How does a small protein grip a helical surface where greasy side chains lie among lysines, arginines and a few acids? It has to shield nonpolar groups from water while finding acceptable surroundings for every charge it approaches. That is the problem posed by transcription and mRNA export factor ENY2, paired here with a 92-residue helical minibinder. Every structure and effect described is a prediction, and none rests on a binding measurement.

Target sequence: MVVSKTNKDVQMGAAINQKLIETGEKESLKEWLRAKLIECGWKDQLKTRYKEVIKEKGLEHVTVDDLVAEITPKGRALVPDSVKKELLQRIRTFLAQHASL

Starting binder: SPEYASEEEIIKKIEELEEMLEKPDYDEEEAENALEEIYRDVYNAVKRGKYSPRLKEKLIRGTAKKLIKDAILGLVSNKEEALEILKDFIFN

Predicted starting complex, target first:
Amino acid sequence: MVVSKTNKDVQMGAAINQKLIETGEKESLKEWLRAKLIECGWKDQLKTRYKEVIKEKGLEHVTVDDLVAEITPKGRALVPDSVKKELLQRIRTFLAQHASL
Amino acid sequence: SPEYASEEEIIKKIEELEEMLEKPDYDEEEAENALEEIYRDVYNAVKRGKYSPRLKEKLIRGTAKKLIKDAILGLVSNKEEALEILKDFIFN
């Protein structure tokens, strides 16, 4: 018997995500983040890391999925703290104003 | 099984989630499951009138950190960008 997941606590996370989408805040934050990372040279640094991984593994042994999986933790580590702090403040402000928390 | 998590137990779970999210290779499904458990505990605390300002502030911070990591992951995990770099390597 499949037990239906109907509890309202699961809906709290979905409601937060839906509010971010409805207000356009999710897209606004993504656009802002992309622009900031380009400005600070993150994209160029990430391209350099991709090339290093390709050289290390050999072109004939790497797939797109392998490349993304290898790069993801490094790409996250390259995000400047100042960018993360500003994004944190914007999201905290949004949640305080728009989420029924 | 405990009937209700205390405020301190919920805050501990939030802090553990934040700690997990700081690891560069954290398990995304594990983090999502942890946040869902926190939401269940908070929902029950709200229903019992146990939703303090301190708990609310901790929840907002933890939720925000999770959302930041999700947004960053979306940008880093761009298969189109990875494919473009691979093509560039092949043709140069």
């Amino acid at each position: 018997m499949v037990v239906s997941k109907t509890n309202k606590d699961v809906q709290m996370g979905a409601a937060i995500n839906q509010k971010l989408i409805e207000t356009g805040e999710k897209e606004s934050l993504k656009e802002w983040l992309r622009a900031k990372l380009i400005e600070c040279g993150w994209k160029d640094q990430l391209k350099t890391r991709y090339k290093e991984v390709i050289k290390e593994k050999g072109l004939e042994h790497v797939t797109v999925d392998d490349l993304v999986a290898e790069i993801t933790p490094k790409g996250r580590a390259l995000v400047p703290d100042s960018v993360k702090k500003e994004l944190l403040q914007r999201i905290r402000t949004f949640l305080a104003q728009h989420a029924s928390l | 099984s405990p009937e209700y998590a205390s405020e301190e137990e919920i805050i501990k779970k939030i802090e553990e989630l934040e700690e997990m999210l700081e690891k560069p290779d954290y398990d995304e499904e594990e983090a999502e499951n942890a946040l869902e458990e926190i939401y269940r505990d908070v929902y029950n605390a709200v229903k019992r009138g146990k939703y303090s300002p301190r708990l609310k502030e901790k929840l907002i911070r933890g939720t925000a950190k999770k959302l930041i990591k999700d947004a960053i992951l979306g940008l880093v995990s761009n298969k189109e960008e990875a494919l473009e770099i691979l093509k560039d390597f092949i043709f140069n």

The starting binder is the first lead, and each mutant is made from the current lead and compared with it.

## Tryptophan at 40

What happens if we mutate arginine 40 to tryptophan, in the binder's second helix?

Result: The mutation is predicted to be neutral. Arg40 has no steady partner, whereas the tryptophan lies against target Asp9, Val10 and Gly13 and hydrogen bonds to the Asp9 backbone. The binder also shifts, gaining salt bridges but losing its Pro24 backbone hydrogen bond to target Arg76. These exchanges may cancel out, and the lead stays.

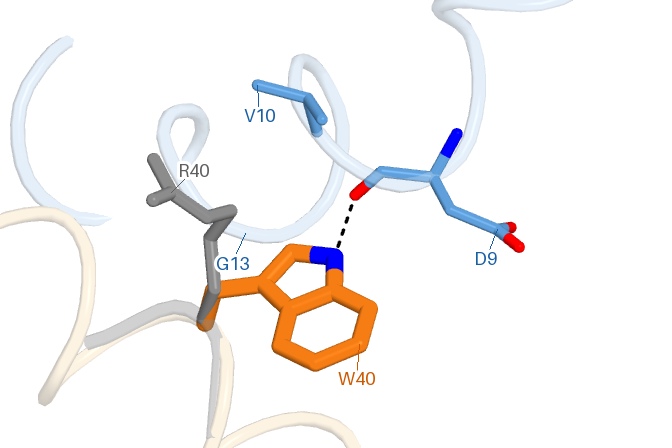
Arginine 40 (gray) to tryptophan (orange), with target Asp9, Val10 and Gly13 (blue) and the old binder overlaid on the new pose. Each close-up shows one of several predicted models, with close polar atoms joined by dashes; some don't hold up in repeat predictions, and the text doesn't count them.

## Glutamine at 56

In the third helix, what follows from changing lysine 56 to glutamine?

Result: The modelled interface holds about level, so lysine stays. The lysine's packing and hydrogen bond to the backbone of target Leu101 disappear, and glutamine finds no lasting contact. A shift in pose brings binder Val46 against Leu101 and pairs binder Glu32 with target Lys26, which may compensate.

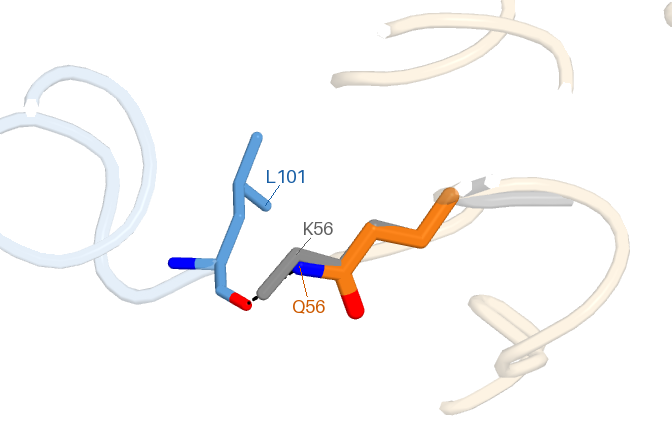
Lysine 56 to glutamine beside target Leu101, with the old binder overlaid on the new pose.

## Tyrosine at 24

How does a binder loop respond when we change proline 24 to tyrosine?

Result: A predicted loss, and the mutant is set aside. Proline rests on target Pro73 while its backbone hydrogen bonds to target Arg76. With tyrosine, the binder cannot be placed reliably. Proline's ring restricts the backbone, so it plausibly holds this loop in a useful shape.

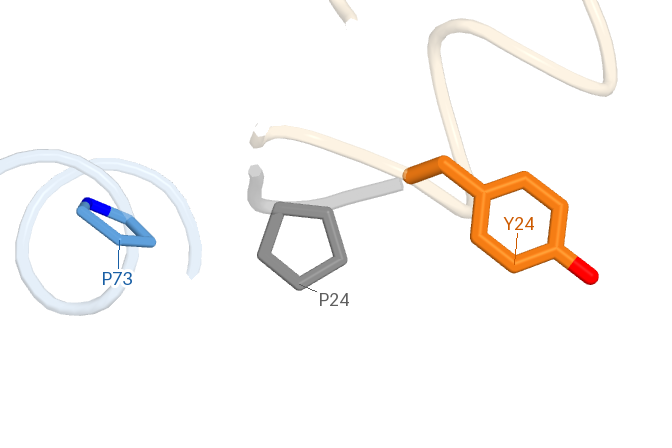
Proline 24 to tyrosine near target Pro73, with the mutant overlaid on the earlier pose.

## Tyrosine at 59

What about leucine 59 to tyrosine, in the third helix?

Result: This is predicted to be deleterious, so leucine remains. Leu59 only grazes target Leu101, yet the mutant has no trustworthy docking position. The larger ring may fit poorly, although so faint a contact does not explain the loss.

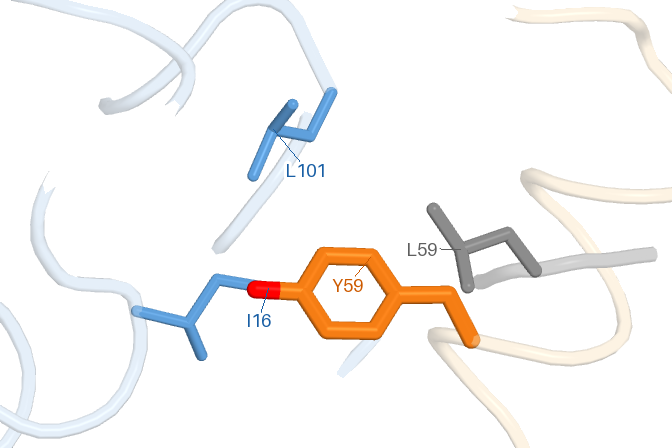
Leucine 59 to tyrosine, with target Ile16 and Leu101.

## Phenylalanine at 71

Further along that helix, what would you expect from alanine 71 to phenylalanine?

Result: The modelled interface improves, and this mutant becomes the current lead. Alanine scarcely reaches target Leu33, while the ring meets target Lys26, Leu29, Lys30 and Leu87. It probably fills space that a methyl group leaves empty. Remember that a lysine's hydrocarbon stem can serve as a packing surface.

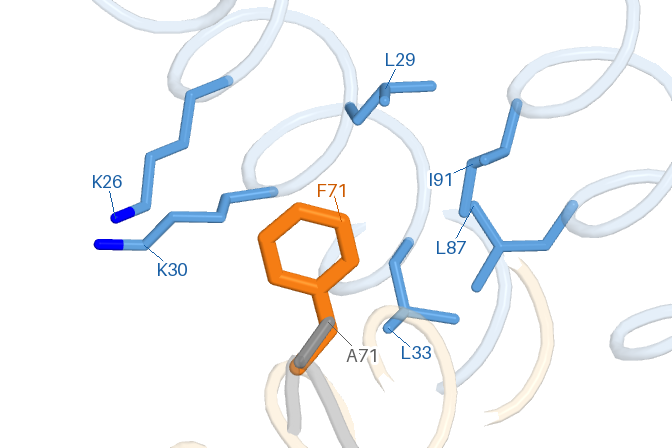
Alanine 71 to phenylalanine among target Lys26, Leu29, Lys30, Leu33, Leu87 and Ile91.

## Alanine at 73

Two residues on, what does changing leucine 73 to alanine do?

Result: It brings a predicted loss and is dropped. Leucine brushes target Thr72 and Arg76, and alanine keeps no steady contact. Such light contacts explain little, though leucine might also support the binder's own fold.

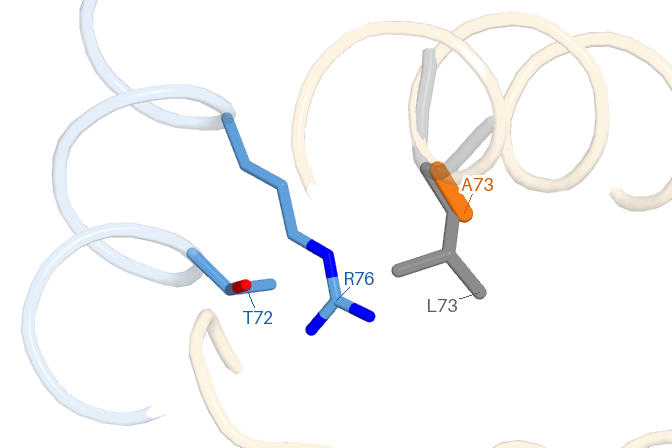
Leucine 73 to alanine, with target Thr72 and Arg76.

## Methionine at 72

Between those positions, how does isoleucine 72 to methionine fare?

Result: The modelled interface deteriorates, and isoleucine stays. It sits against target Arg76, Val79 and Lys84, of which methionine retains only Val79. A flexible, unbranched chain seems to cover this patch less well, despite being similarly nonpolar.

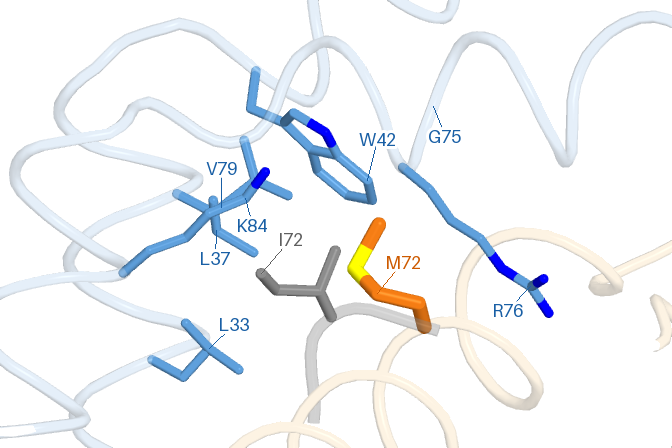
Isoleucine 72 to methionine, with target residues including Arg76, Val79 and Lys84.

## Tryptophan at 89

Turning to the fourth helix, what comes of phenylalanine 89 to tryptophan?

Result: The swap is predicted to be deleterious and is not kept. Both rings contact target Lys51 and Ile54, but tryptophan trades target Lys55 for Leu59. That trade is no clear explanation, though the smaller ring may match the surface better.

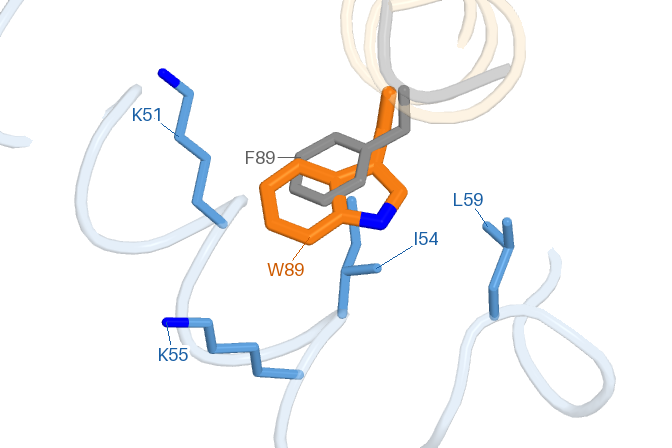
Phenylalanine 89 to tryptophan, with target Lys51, Ile54, Lys55 and Leu59.

## Leucine at 79

At the start of that helix, what if we change lysine 79 to leucine?

Result: A large predicted loss, leaving the lead unchanged. Lysine both leans on target Val64 and forms a salt bridge with target Asp65. The mutant's placement becomes uncertain. Leucine cannot pair with an acid, which suggests that the charge helps position this helix.

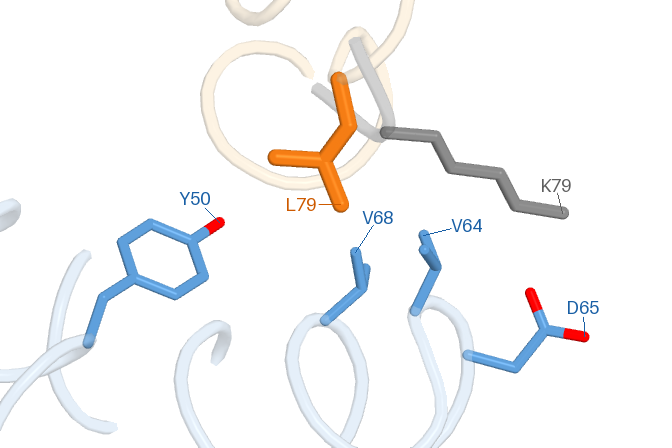
Lysine 79 to leucine near target Tyr50, Val64, Asp65 and Val68, with the mutant overlaid on the earlier pose.

## Serine at 36

Back in the second helix, what is the effect of glutamate 36 to serine?

Result: No appreciable change is predicted, and glutamate is retained. It skims target Lys5 and Gln11, while serine skims target Asp9. Neither appears to contribute much.

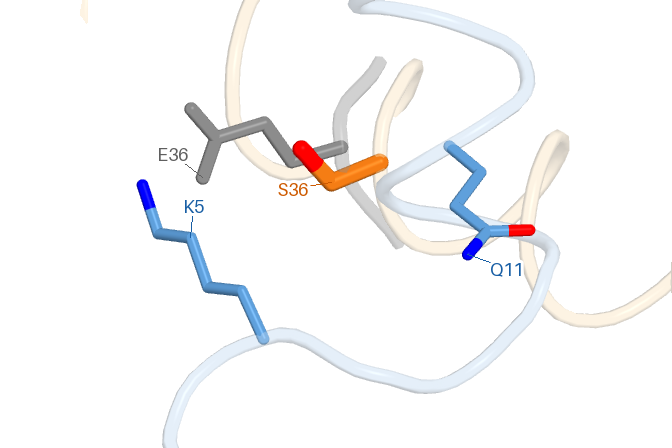
Glutamate 36 to serine, with target Lys5 and Gln11.

## Valine at 72

How does the third helix take isoleucine 72 to valine?

Result: This is a predicted loss, so isoleucine again stays. Valine, branched but one carbon smaller, holds target Arg76 and Val79 and lets go of Lys84. Binder Ser77 also loses its hydrogen bond to target Thr72. Both replacements miss Lys84, suggesting that shape and reach matter together.

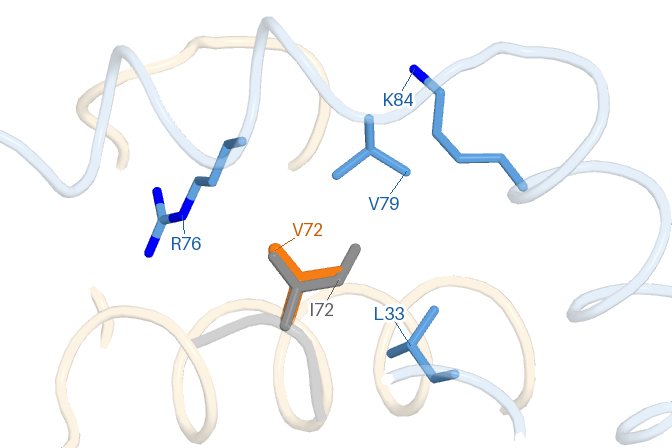
Isoleucine 72 to valine, with target Leu33, Arg76, Val79 and Lys84.

## Lysine at 46

What would you predict for valine 46 to lysine, in the second helix?

Result: The mutation is predicted to be beneficial and joins the lead. Valine hardly meets target Met12, whereas lysine donates a hydrogen bond to the backbone of target Ser100. Binder Tyr51 and Thr63 gain interactions with target Leu101 too, so the target's C-terminal end seems better held.

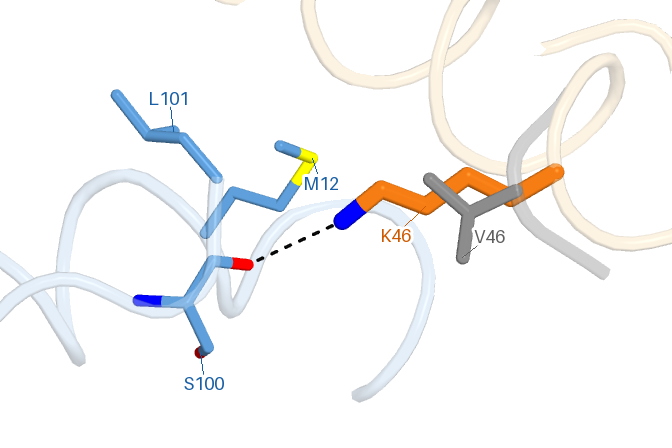
Valine 46 to lysine, with target Met12, Ser100 and Leu101.

## Valine at 78

In the loop between the third and fourth helices, what does asparagine 78 to valine do?

Result: The modelled interface deteriorates sharply, and asparagine remains. It makes only glancing contact with target Tyr50 and Val68, and valine has no steady partner. The contacts do not account for so large a loss. Asparagine readily adopts turn geometries that valine disfavors, so the loop's shape may be responsible.

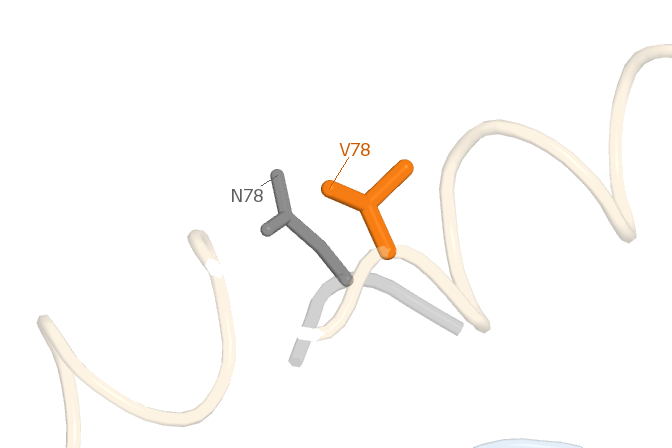
Asparagine 78 to valine, with no target residue near enough to draw.

## Alanine at 68

Midway along the third helix, what happens with isoleucine 68 to alanine?

Result: A predicted gain, giving a new lead. Alanine still contacts target Leu87 and Leu88, and binder Ile72 now reaches Leu87 as well. Some interactions lapse, including the salt bridge from binder Glu57 to target Arg92. The smaller side chain may let the helix settle more comfortably, though the contacts leave this open.

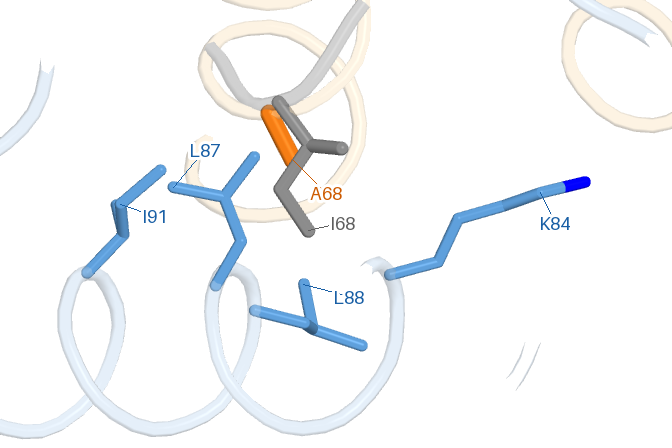
Isoleucine 68 to alanine, with target Lys84, Leu87, Leu88 and Ile91.

## Tyrosine at 76

At the end of that helix, how does valine 76 to tyrosine perform?

Result: It is predicted to be deleterious and is discarded. Tyrosine keeps valine's contacts with target Trp42, Thr72 and Gly75, adds Leu46 and Ile71, and hydrogen bonds to the Thr72 backbone. However, binder Ala82 loses contact with target Tyr50. The ring may push the neighboring helix away, so added contacts need not mean a better fit.

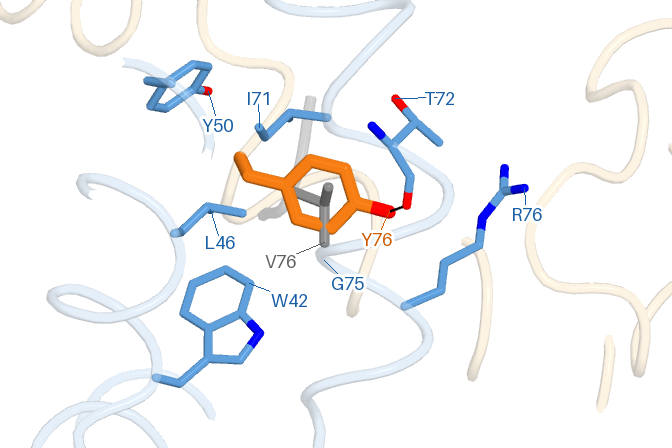
Valine 76 to tyrosine, with target residues including Trp42, Leu46, Tyr50, Ile71 and Thr72.

## Glutamine at 69

Staying on the third helix, what about lysine 69 to glutamine?

Result: The modelled interface improves, and the mutation is carried forward. Lysine places a positive charge near target Lys84, while neutral glutamine merely brushes target Arg76. Relief of repulsion is the likely reason. Salt bridges also appear from binder Glu28 to target Arg76 and from binder Arg40 to target Asp9.

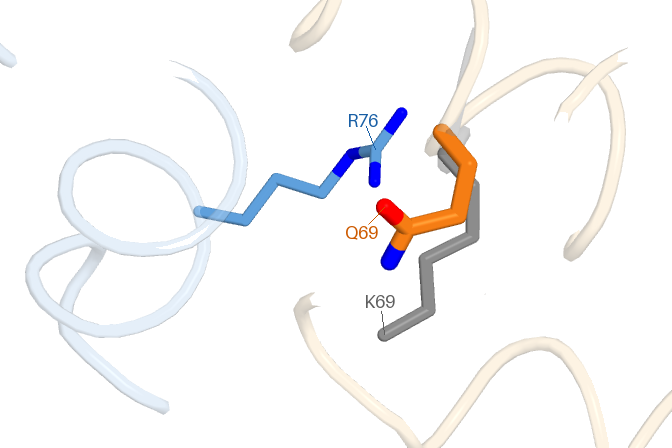
Lysine 69 to glutamine, with target Arg76.

## Glutamate at 40

What if we now reverse a charge in the second helix, changing arginine 40 to glutamate?

Result: The reversal is predicted to be neutral, and arginine stays. Its packing and salt bridge with target Asp9 vanish, and glutamate finds no regular partner. Tryptophan is also neutral here in the starting binder, so this position probably bears little load.

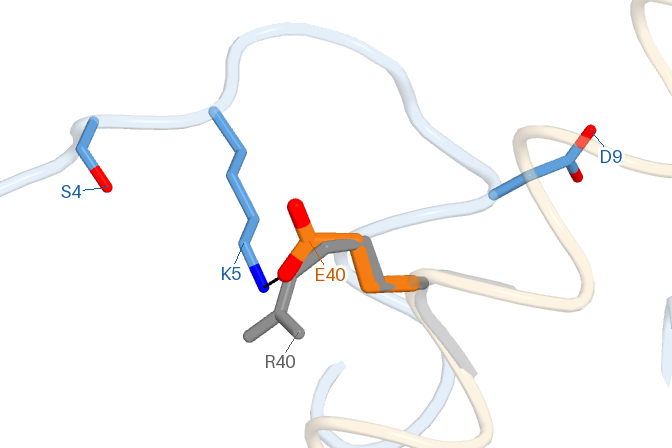
Arginine 40 to glutamate, with target Ser4, Lys5 and Asp9.

## What ENY2 asks of a binder

The best design combines alanine 71 to phenylalanine, valine 46 to lysine, isoleucine 68 to alanine and lysine 69 to glutamine. It shows a large predicted gain over the start, with a confidently modelled interface.

Final binder: SPEYASEEEIIKKIEELEEMLEKPDYDEEEAENALEEIYRDVYNAKKRGKYSPRLKEKLIRGTAKKLAQDFILGLVSNKEEALEILKDFIFN

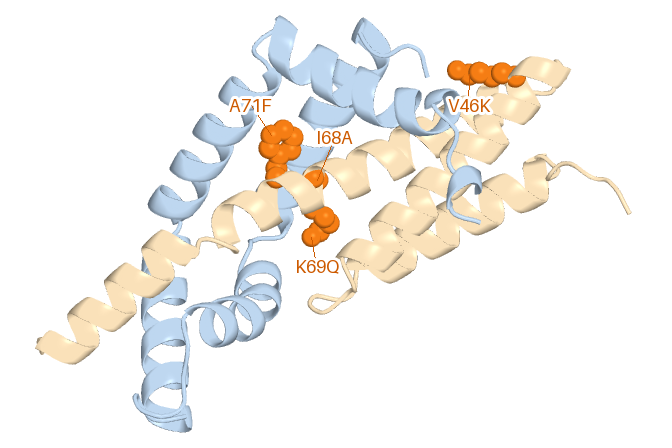
The final complex, with the target in pale blue, the binder in pale orange and the side chains that differ from the start as orange spheres.

The predictions favor a third helix whose nonpolar side chains are sized to their sites: an aromatic ring at 71 against target Leu29 and nearby lysines, isoleucine at 72 by target Val79 and Lys84, small alanine at 68 and compact valine at 76. On the fourth helix they favor phenylalanine at 89 against target Ile54.

Among polar groups, they favor lysine at 79 opposite target Asp65, lysine at 46 reaching the target's C-terminal backbone, and a neutral residue at 69. Binder positions 36, 40 and 56 tolerate the substitutions tried.

They argue against a positive charge near target Lys84, tyrosine at binder positions 59 or 76, and tryptophan at 89. They also favor keeping binder Pro24, Leu73 and especially Asn78, which may matter as much for the binder's shape as for what they touch.